User: A glutamine on a helix of the VapC45 PIN like domain-containing protein, from Pseudomonadota, lies against the heavy-chain loops of my antibody Fv. How is this site held?

Target: MKAQIDENLPPALARAIDAIAGTDEHEVFHVREFVMPGTTDLELFDAATQRGIRVHVTQDHHHRKPAEREAIARLGLTVFVLAKGWSTFNHYERAARLLEWWPKMMQQAELVQPGAMFRVPHARASGGRLTQIKVSR

Starting Fv: VH: QVQLQQWGAGLLKPSETLSLTCAVYGGFSRLYYWSWIRQPPGKGLEWIGEISPDGSTNYNPSLKSRVTMSVDTSKNQFSLKVSSVTAADTAVYFCARQAEGLKNLDVWGKGTTVTVSS VL: QSVLTQPPSASGTPGQRVSISCSGSSSNIGSSDVWWYQQLPGTAPKLLIFNDDFRPSGVPDRFSGSKSGTSASLAISGLRSEDEADYYCAAYDKSLKAAVFGTGTKVTVL

A model of the two together, with the target as the first chain:
């Protein structure tokens, strides 16, 4: 499974997840590796498709418009939105927690129809549930 | 696409050992556990057990004393043995892929009918 | 040794809604996710609903799952003749340290 980490998350997070997930033949990229800031959603999707990327991971933020992540989902990527509580983690805590969730996220993406969107709660993976977010037309 | 193909002896005498093999096509990933489930004629599904990628097993307590599972990573295969069979072990036996994170059984073999003569 | 109890049968006419209950305990449904499997006659079971209410790709949206306390439910809306099958709930049981299947429900389309 190939995934990308959105620009609202640090490139170092993508490298950390990629290093561990690579042992299970997963690959993790940061969007800044192949697109410039200000790239349109269609251009981002085209770049992702060329690399075989199926998953997009982004941070939920109360000032961020949801239209961008919904557009990416409508284009056919499976989107995981880290709940707002994730912003309270330091960079070590965030990386550790995302690694804990990573197998469940990748298996979810494998099973569902492309273009679905899910919230990853501020909780441990063993006790937490993914929740589906409705994607508007 | 992951596919499971299963085989083994279908007719046994009491006290013999049931032995079934399941081959994995389309990716033998270490993210999955491998499971066996059985269904006696006209009855429901019974989980037999699972084997993890590292060879660790978890068996149904009612069967644990008679069940052995193994994995052969060089052949992308996993196996079930049930010792000391009786007529009560007559069933269709399914192999299945179990997601480690989600724990569901998302890919199933077609089943192998095993009959233990009375 | 069924720890998850389902009604043995349910029926409806085409277009109706049919619901199937699955009754468990705090050691299984009350503490673990619920799965649903569809078994068409003469075939292997197929994953229908996972983790209480998610549908795999290819499962029609007329199938829905829910959970409350120690019980779960599968609903089939807009019932069709191809929905005639056996349906099983499943969950992990912490006390048994094992996956358990429900007793099964045969759905008949009248």

Expert: That glutamine is target Q107, which hydrogen-bonds to backbone in CDR-H1 and CDR-H3 of the heavy chain (HC). The light chain (LC) covers target Q108, L111, V112 and F118 and forms salt bridges with target R129. Numbering is sequential along each chain, and "the reference" means the best design so far. All structures and binding effects here are computed predictions, not experimental findings.

User: Rate HC S52N with HC A99M as positive, negative, or null for affinity.

Expert: Negative, by prediction, so the starting design remains the reference. HC S52 in CDR-H2 has no lasting contact with the target, while HC A99 in CDR-H3 rests against target Q107. The variant cannot be placed reliably on the target, so neither edit can be singled out.

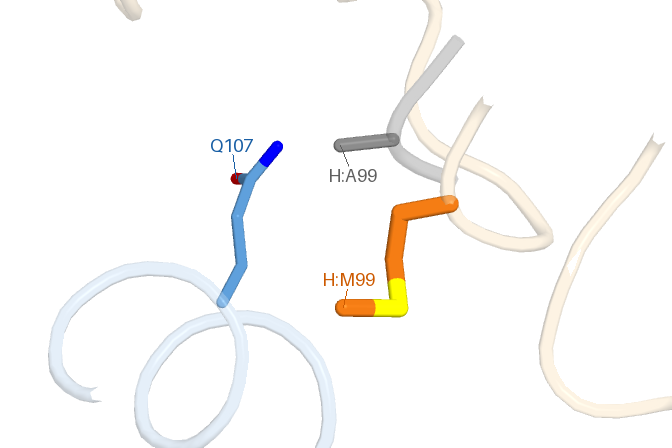
HC A99M beside target Q107, with the old side chain in gray, the new one in orange and the target in blue. Dashes in these pictures mark polar contacts in a single prediction; the text goes by what most predictions agree on, which may be fewer bonds.

User: With HC E100S and LC D52N, is binding tightened or loosened?

Expert: Loosened greatly, the prediction says, and both edits are dropped. HC E100 only grazes target Q107, while LC D52 in CDR-L2 lies against target R129 and forms a salt bridge with it. Asparagine lacks the charge for that bridge, but no dependable structure emerges to show what causes the loss.

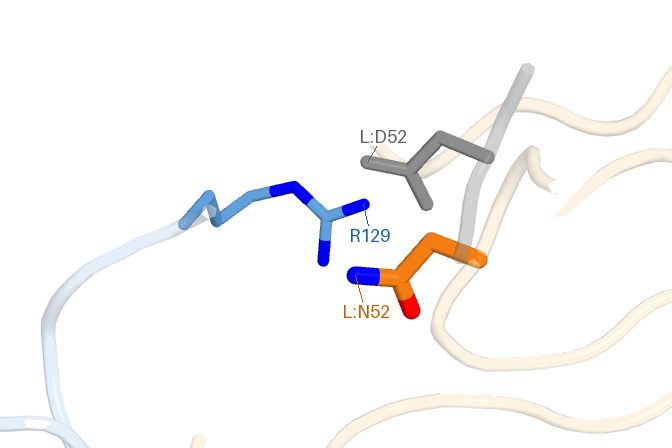
LC D52N beside target R129.

User: I'm worried HC Y33S with HC E100L might wreck binding. Should I be?

Expert: No, the pair is predicted to enhance it, and this variant becomes the reference. HC position 33 in CDR-H1 makes no stable contact as either residue, and HC L100 grazes target Q107 just as the glutamate does. LC F54 also loses its contact with target Q132. These contacts do not explain the gain.

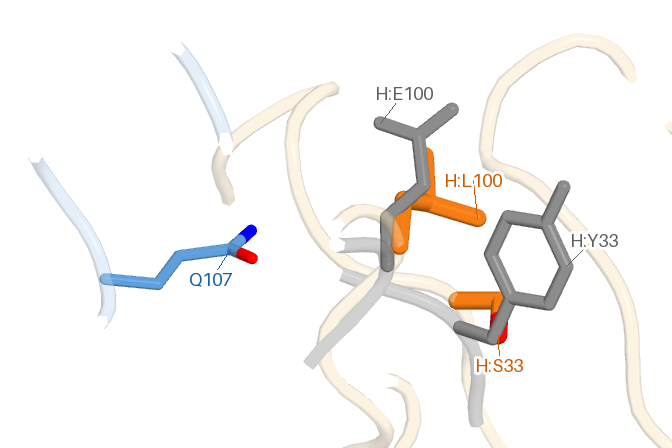
HC E100L and HC Y33S, shown with target Q107.

User: Where does the LC F54T variant stand relative to the reference?

Expert: About level in predicted binding, so LC F54 stays. Its ring, in CDR-L2, lies across target Q108, F118 and L130, whereas the smaller threonine only brushes target Q108, V112 and F118. LC N51 gains a hydrogen bond to target Q108, which may offset the lost packing.

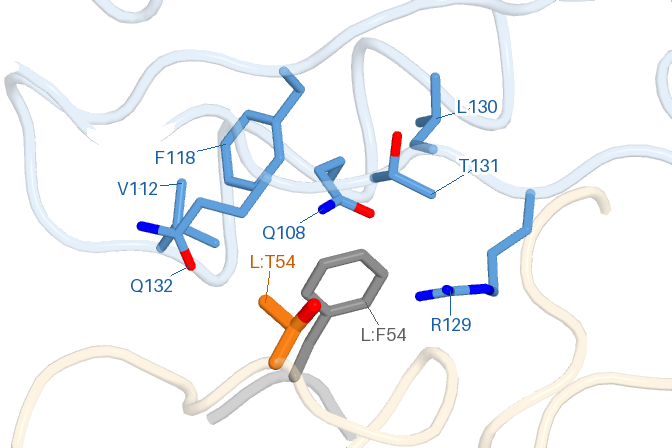
LC F54T among target Q108, V112, F118 and L130.

User: Relative to the reference, is LC D52N alone a tighter or a looser binder?

Expert: Neither; computed affinity roughly matches the reference, and the edit is not kept. The salt bridge to target R129 gives way to a faint touch, so that bridge seems dispensable here. The earlier large loss may therefore reflect HC E100S, the pairing of the edits, or the different reference.

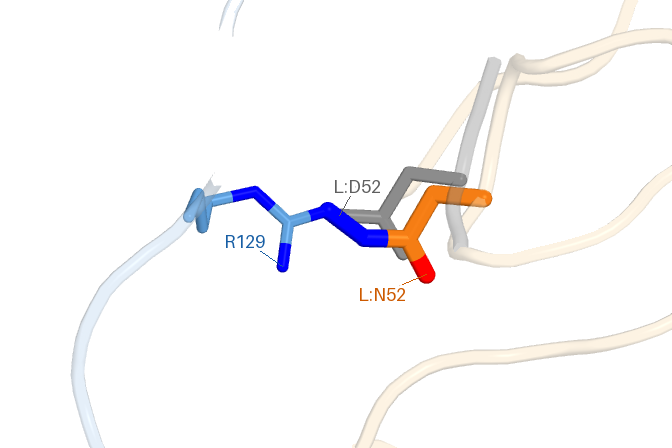
LC D52N with target R129.

User: Does the variant with HC D106A and LC D52N bind more tightly than the reference?

Expert: No, it is expected to bind about as tightly, and the reference stands. HC D106 in CDR-H3 sits against target L111, which alanine hardly reaches, and LC N52 again gives up the bridge to target R129. HC L102 picks up contact with target Q108. Neither aspartate looks essential in this setting.

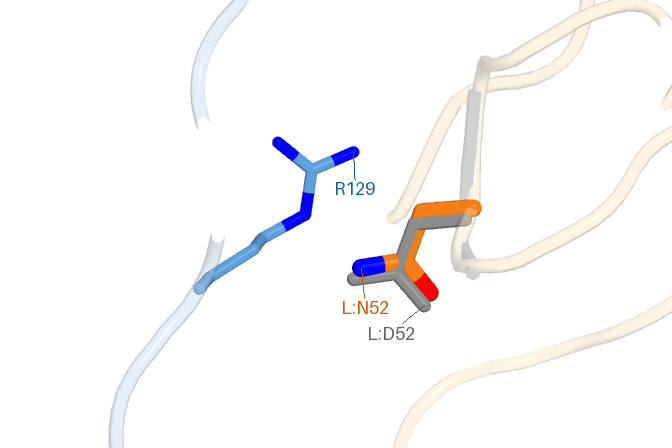
The LC D52N edit next to target R129.

User: Rate LC D53Q as positive, negative, or null for affinity.

Expert: Negative, as modelled, so LC D53 is retained. In the current reference this CDR-L2 aspartate forms a salt bridge with target R129, while neutral glutamine holds no steady contact. HC R30 gains packing against target D24, apparently too little to compensate. The arginine seems to depend more on a negative charge at LC position 53 than at 52.

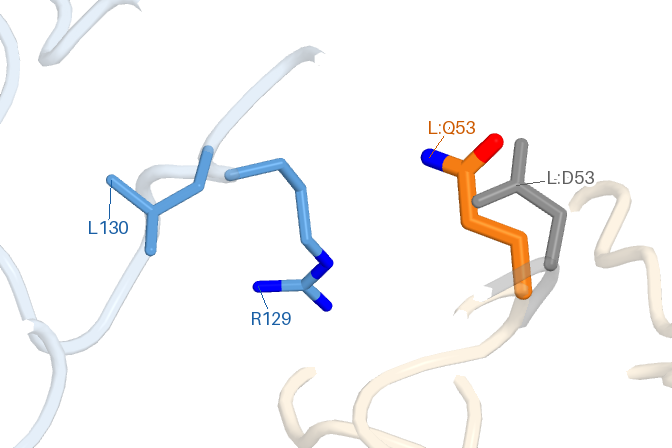
LC D53Q near target R129 and L130.

User: With HC G101W and LC F50T, is binding tightened or loosened?

Expert: Loosened, according to the prediction, and neither edit carries forward. The tryptophan in CDR-H3 keeps glycine's backbone hydrogen bond to target Q107 and adds packing against target P103, K104 and Q107. However, the framework residue LC F50 covers target Q108, L111 and V112, and threonine merely skims L111.

LC N51 gains hydrogen bonds and HC L102 reaches target Q108, but HC L31, LC L47 and LC F54 lose target P103, L111 and Q108, respectively. Uncovering the hydrophobic patch is a plausible cause, though the tryptophan could also contribute.

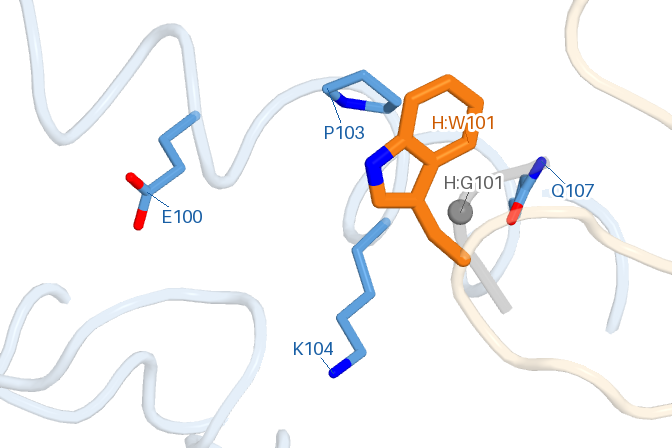
HC G101W with target P103, K104 and Q107.

User: I'm worried HC S56I might wreck binding. Should I be?

Expert: No, it is predicted to leave binding about the same, and the reference is unchanged. Neither serine nor isoleucine at this CDR-H2 position engages the target, so the added hydrophobic surface presumably has nothing to bury against.

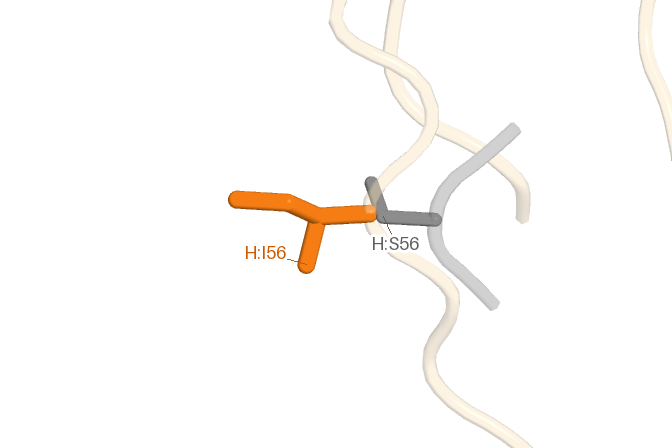
HC S56I, with no target residue close enough to be drawn.

User: Where does the variant with LC F50Y and LC F54M stand relative to the reference?

Expert: Far behind in predicted binding, so both phenylalanines stay. Together they cover target Q108, L111, V112, F118 and L130. Tyrosine adds a polar hydroxyl and methionine replaces a flat ring with a flexible chain, and either might suit this largely nonpolar surface poorly. With no trustworthy bound structure for the variant, that remains a guess.

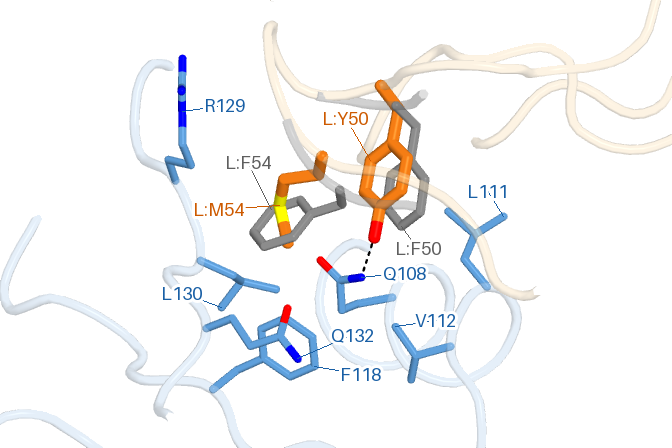
LC F50Y and LC F54M among target Q108, L111, V112, F118 and L130.

User: Relative to the reference, is HC A99M alone a tighter or a looser binder?

Expert: Tighter, as computed, and it becomes the reference. Alanine reaches only target Q107, while methionine extends along the helix to target E110 and L111, probably burying more surface. HC L100 gains a backbone hydrogen bond to target Q107. In exchange, HC L31 leaves target P103, LC L47 leaves target L111, and HC D106 comes close to the like charge of target E110.

The earlier loss with this methionine may thus come from its partner edit, HC S52N, or from the different reference.

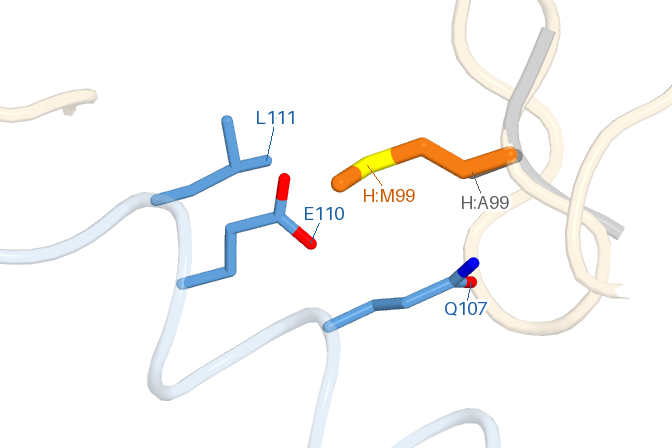
HC A99M beside target Q107, E110 and L111.

User: Does the variant with HC D106P and LC D52Q bind more tightly than the reference?

Expert: Yes, more tightly by prediction, and both edits enter the reference. Proline removes the negative charge near target E110 and nestles against target L111, while LC Q52 trades the salt bridge with target R129 for a light touch.

The Fv also shifts on the target. HC R30 gives up its hydrogen bond to target T23 and its salt bridge with target D24, and bonds instead to the backbone of target I20 and G22. HC L31 moves from target D24 to A21. Relief of charge repulsion is a reasonable explanation, but neither edit is tested alone.

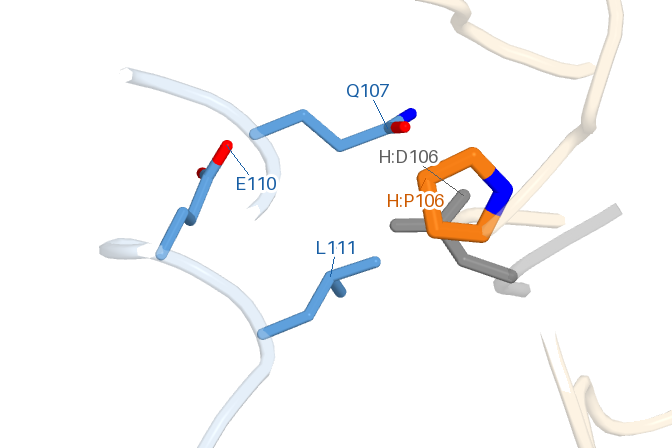
HC D106P beside target Q107, E110 and L111.

User: Rate HC R30M with LC D33Q as positive, negative, or null for affinity.

Expert: Strongly negative in the prediction, so the reference holds. HC R30 in CDR-H1 hydrogen-bonds to the backbone of target I20 and G22 and leans on target T23, while LC D33 in CDR-L1 forms a salt bridge with target K104. Methionine's side chain cannot donate those bonds, and glutamine has no charge. Either loss could matter, and the variant yields no reliable complex to distinguish them.

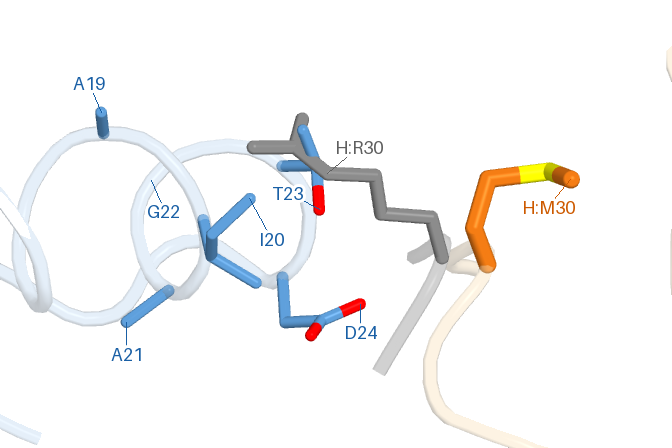
HC R30M alongside the target stretch from A19 to D24.

User: With LC F54V, is binding tightened or loosened?

Expert: Loosened greatly, as modelled, and the edit is discarded. The ring's packing against target Q108, F118 and L130 dwindles to glancing contact with target Q108 and V112, and LC N51 loses its backbone hydrogen bond to target R129.

Size alone cannot explain this, since the similarly sized threonine is tolerated in an earlier reference. That variant gains a hydrogen bond from LC N51 and still carries LC D52, so the cost of losing the ring may depend on the polar contacts around it.

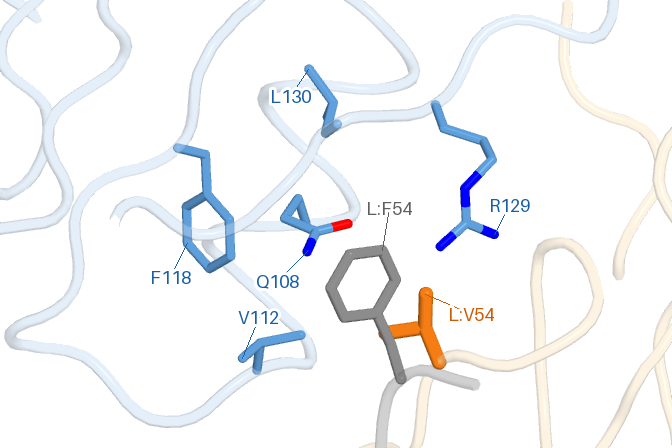
LC F54V among target Q108, V112, F118, R129 and L130.

User: Which design is best overall?

Expert: The one carrying HC Y33S, A99M, E100L and D106P with LC D52Q. It is predicted to bind far better than the start, and its interface is modelled with confidence.

Final Fv: VH: QVQLQQWGAGLLKPSETLSLTCAVYGGFSRLYSWSWIRQPPGKGLEWIGEISPDGSTNYNPSLKSRVTMSVDTSKNQFSLKVSSVTAADTAVYFCARQMLGLKNLPVWGKGTTVTVSS VL: QSVLTQPPSASGTPGQRVSISCSGSSSNIGSSDVWWYQQLPGTAPKLLIFNQDFRPSGVPDRFSGSKSGTSASLAISGLRSEDEADYYCAAYDKSLKAAVFGTGTKVTVL

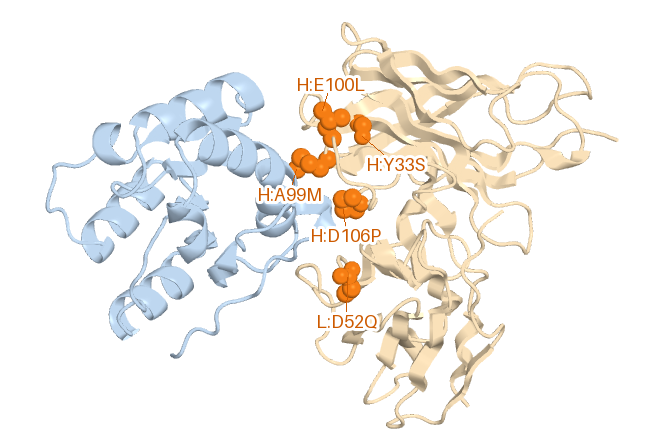
The whole final complex, with the target in pale blue, the binder in pale orange and the side chains that differ from the start as orange spheres.

User: What does this target want from a binder?

Expert: The predictions favor nonpolar cover along the target helix from P103 to L111 and the surface beside it. That means a long hydrophobic side chain at HC M99, supported by HC L102 and an uncharged HC P106, and phenylalanine rings at LC F50 and F54 extending the cover over target V112, F118 and L130.

Polar partners surround this core. They include acidic LC D53 for target R129 and, on less direct evidence, acidic LC D33 for target K104 and the hydrogen-bond donor HC R30 for the target backbone at I20 and G22. HC N104 bonds to target Q107, HC R97 pairs with target E110, and LC S57 bonds to target L111 and Q113, though no variant tests those positions.

The predictions argue against neutralizing LC D53, replacing HC R30 and LC D33 together, or exchanging both LC phenylalanines. Shrinking either ring is risky, and an acid near target E110 is probably best avoided.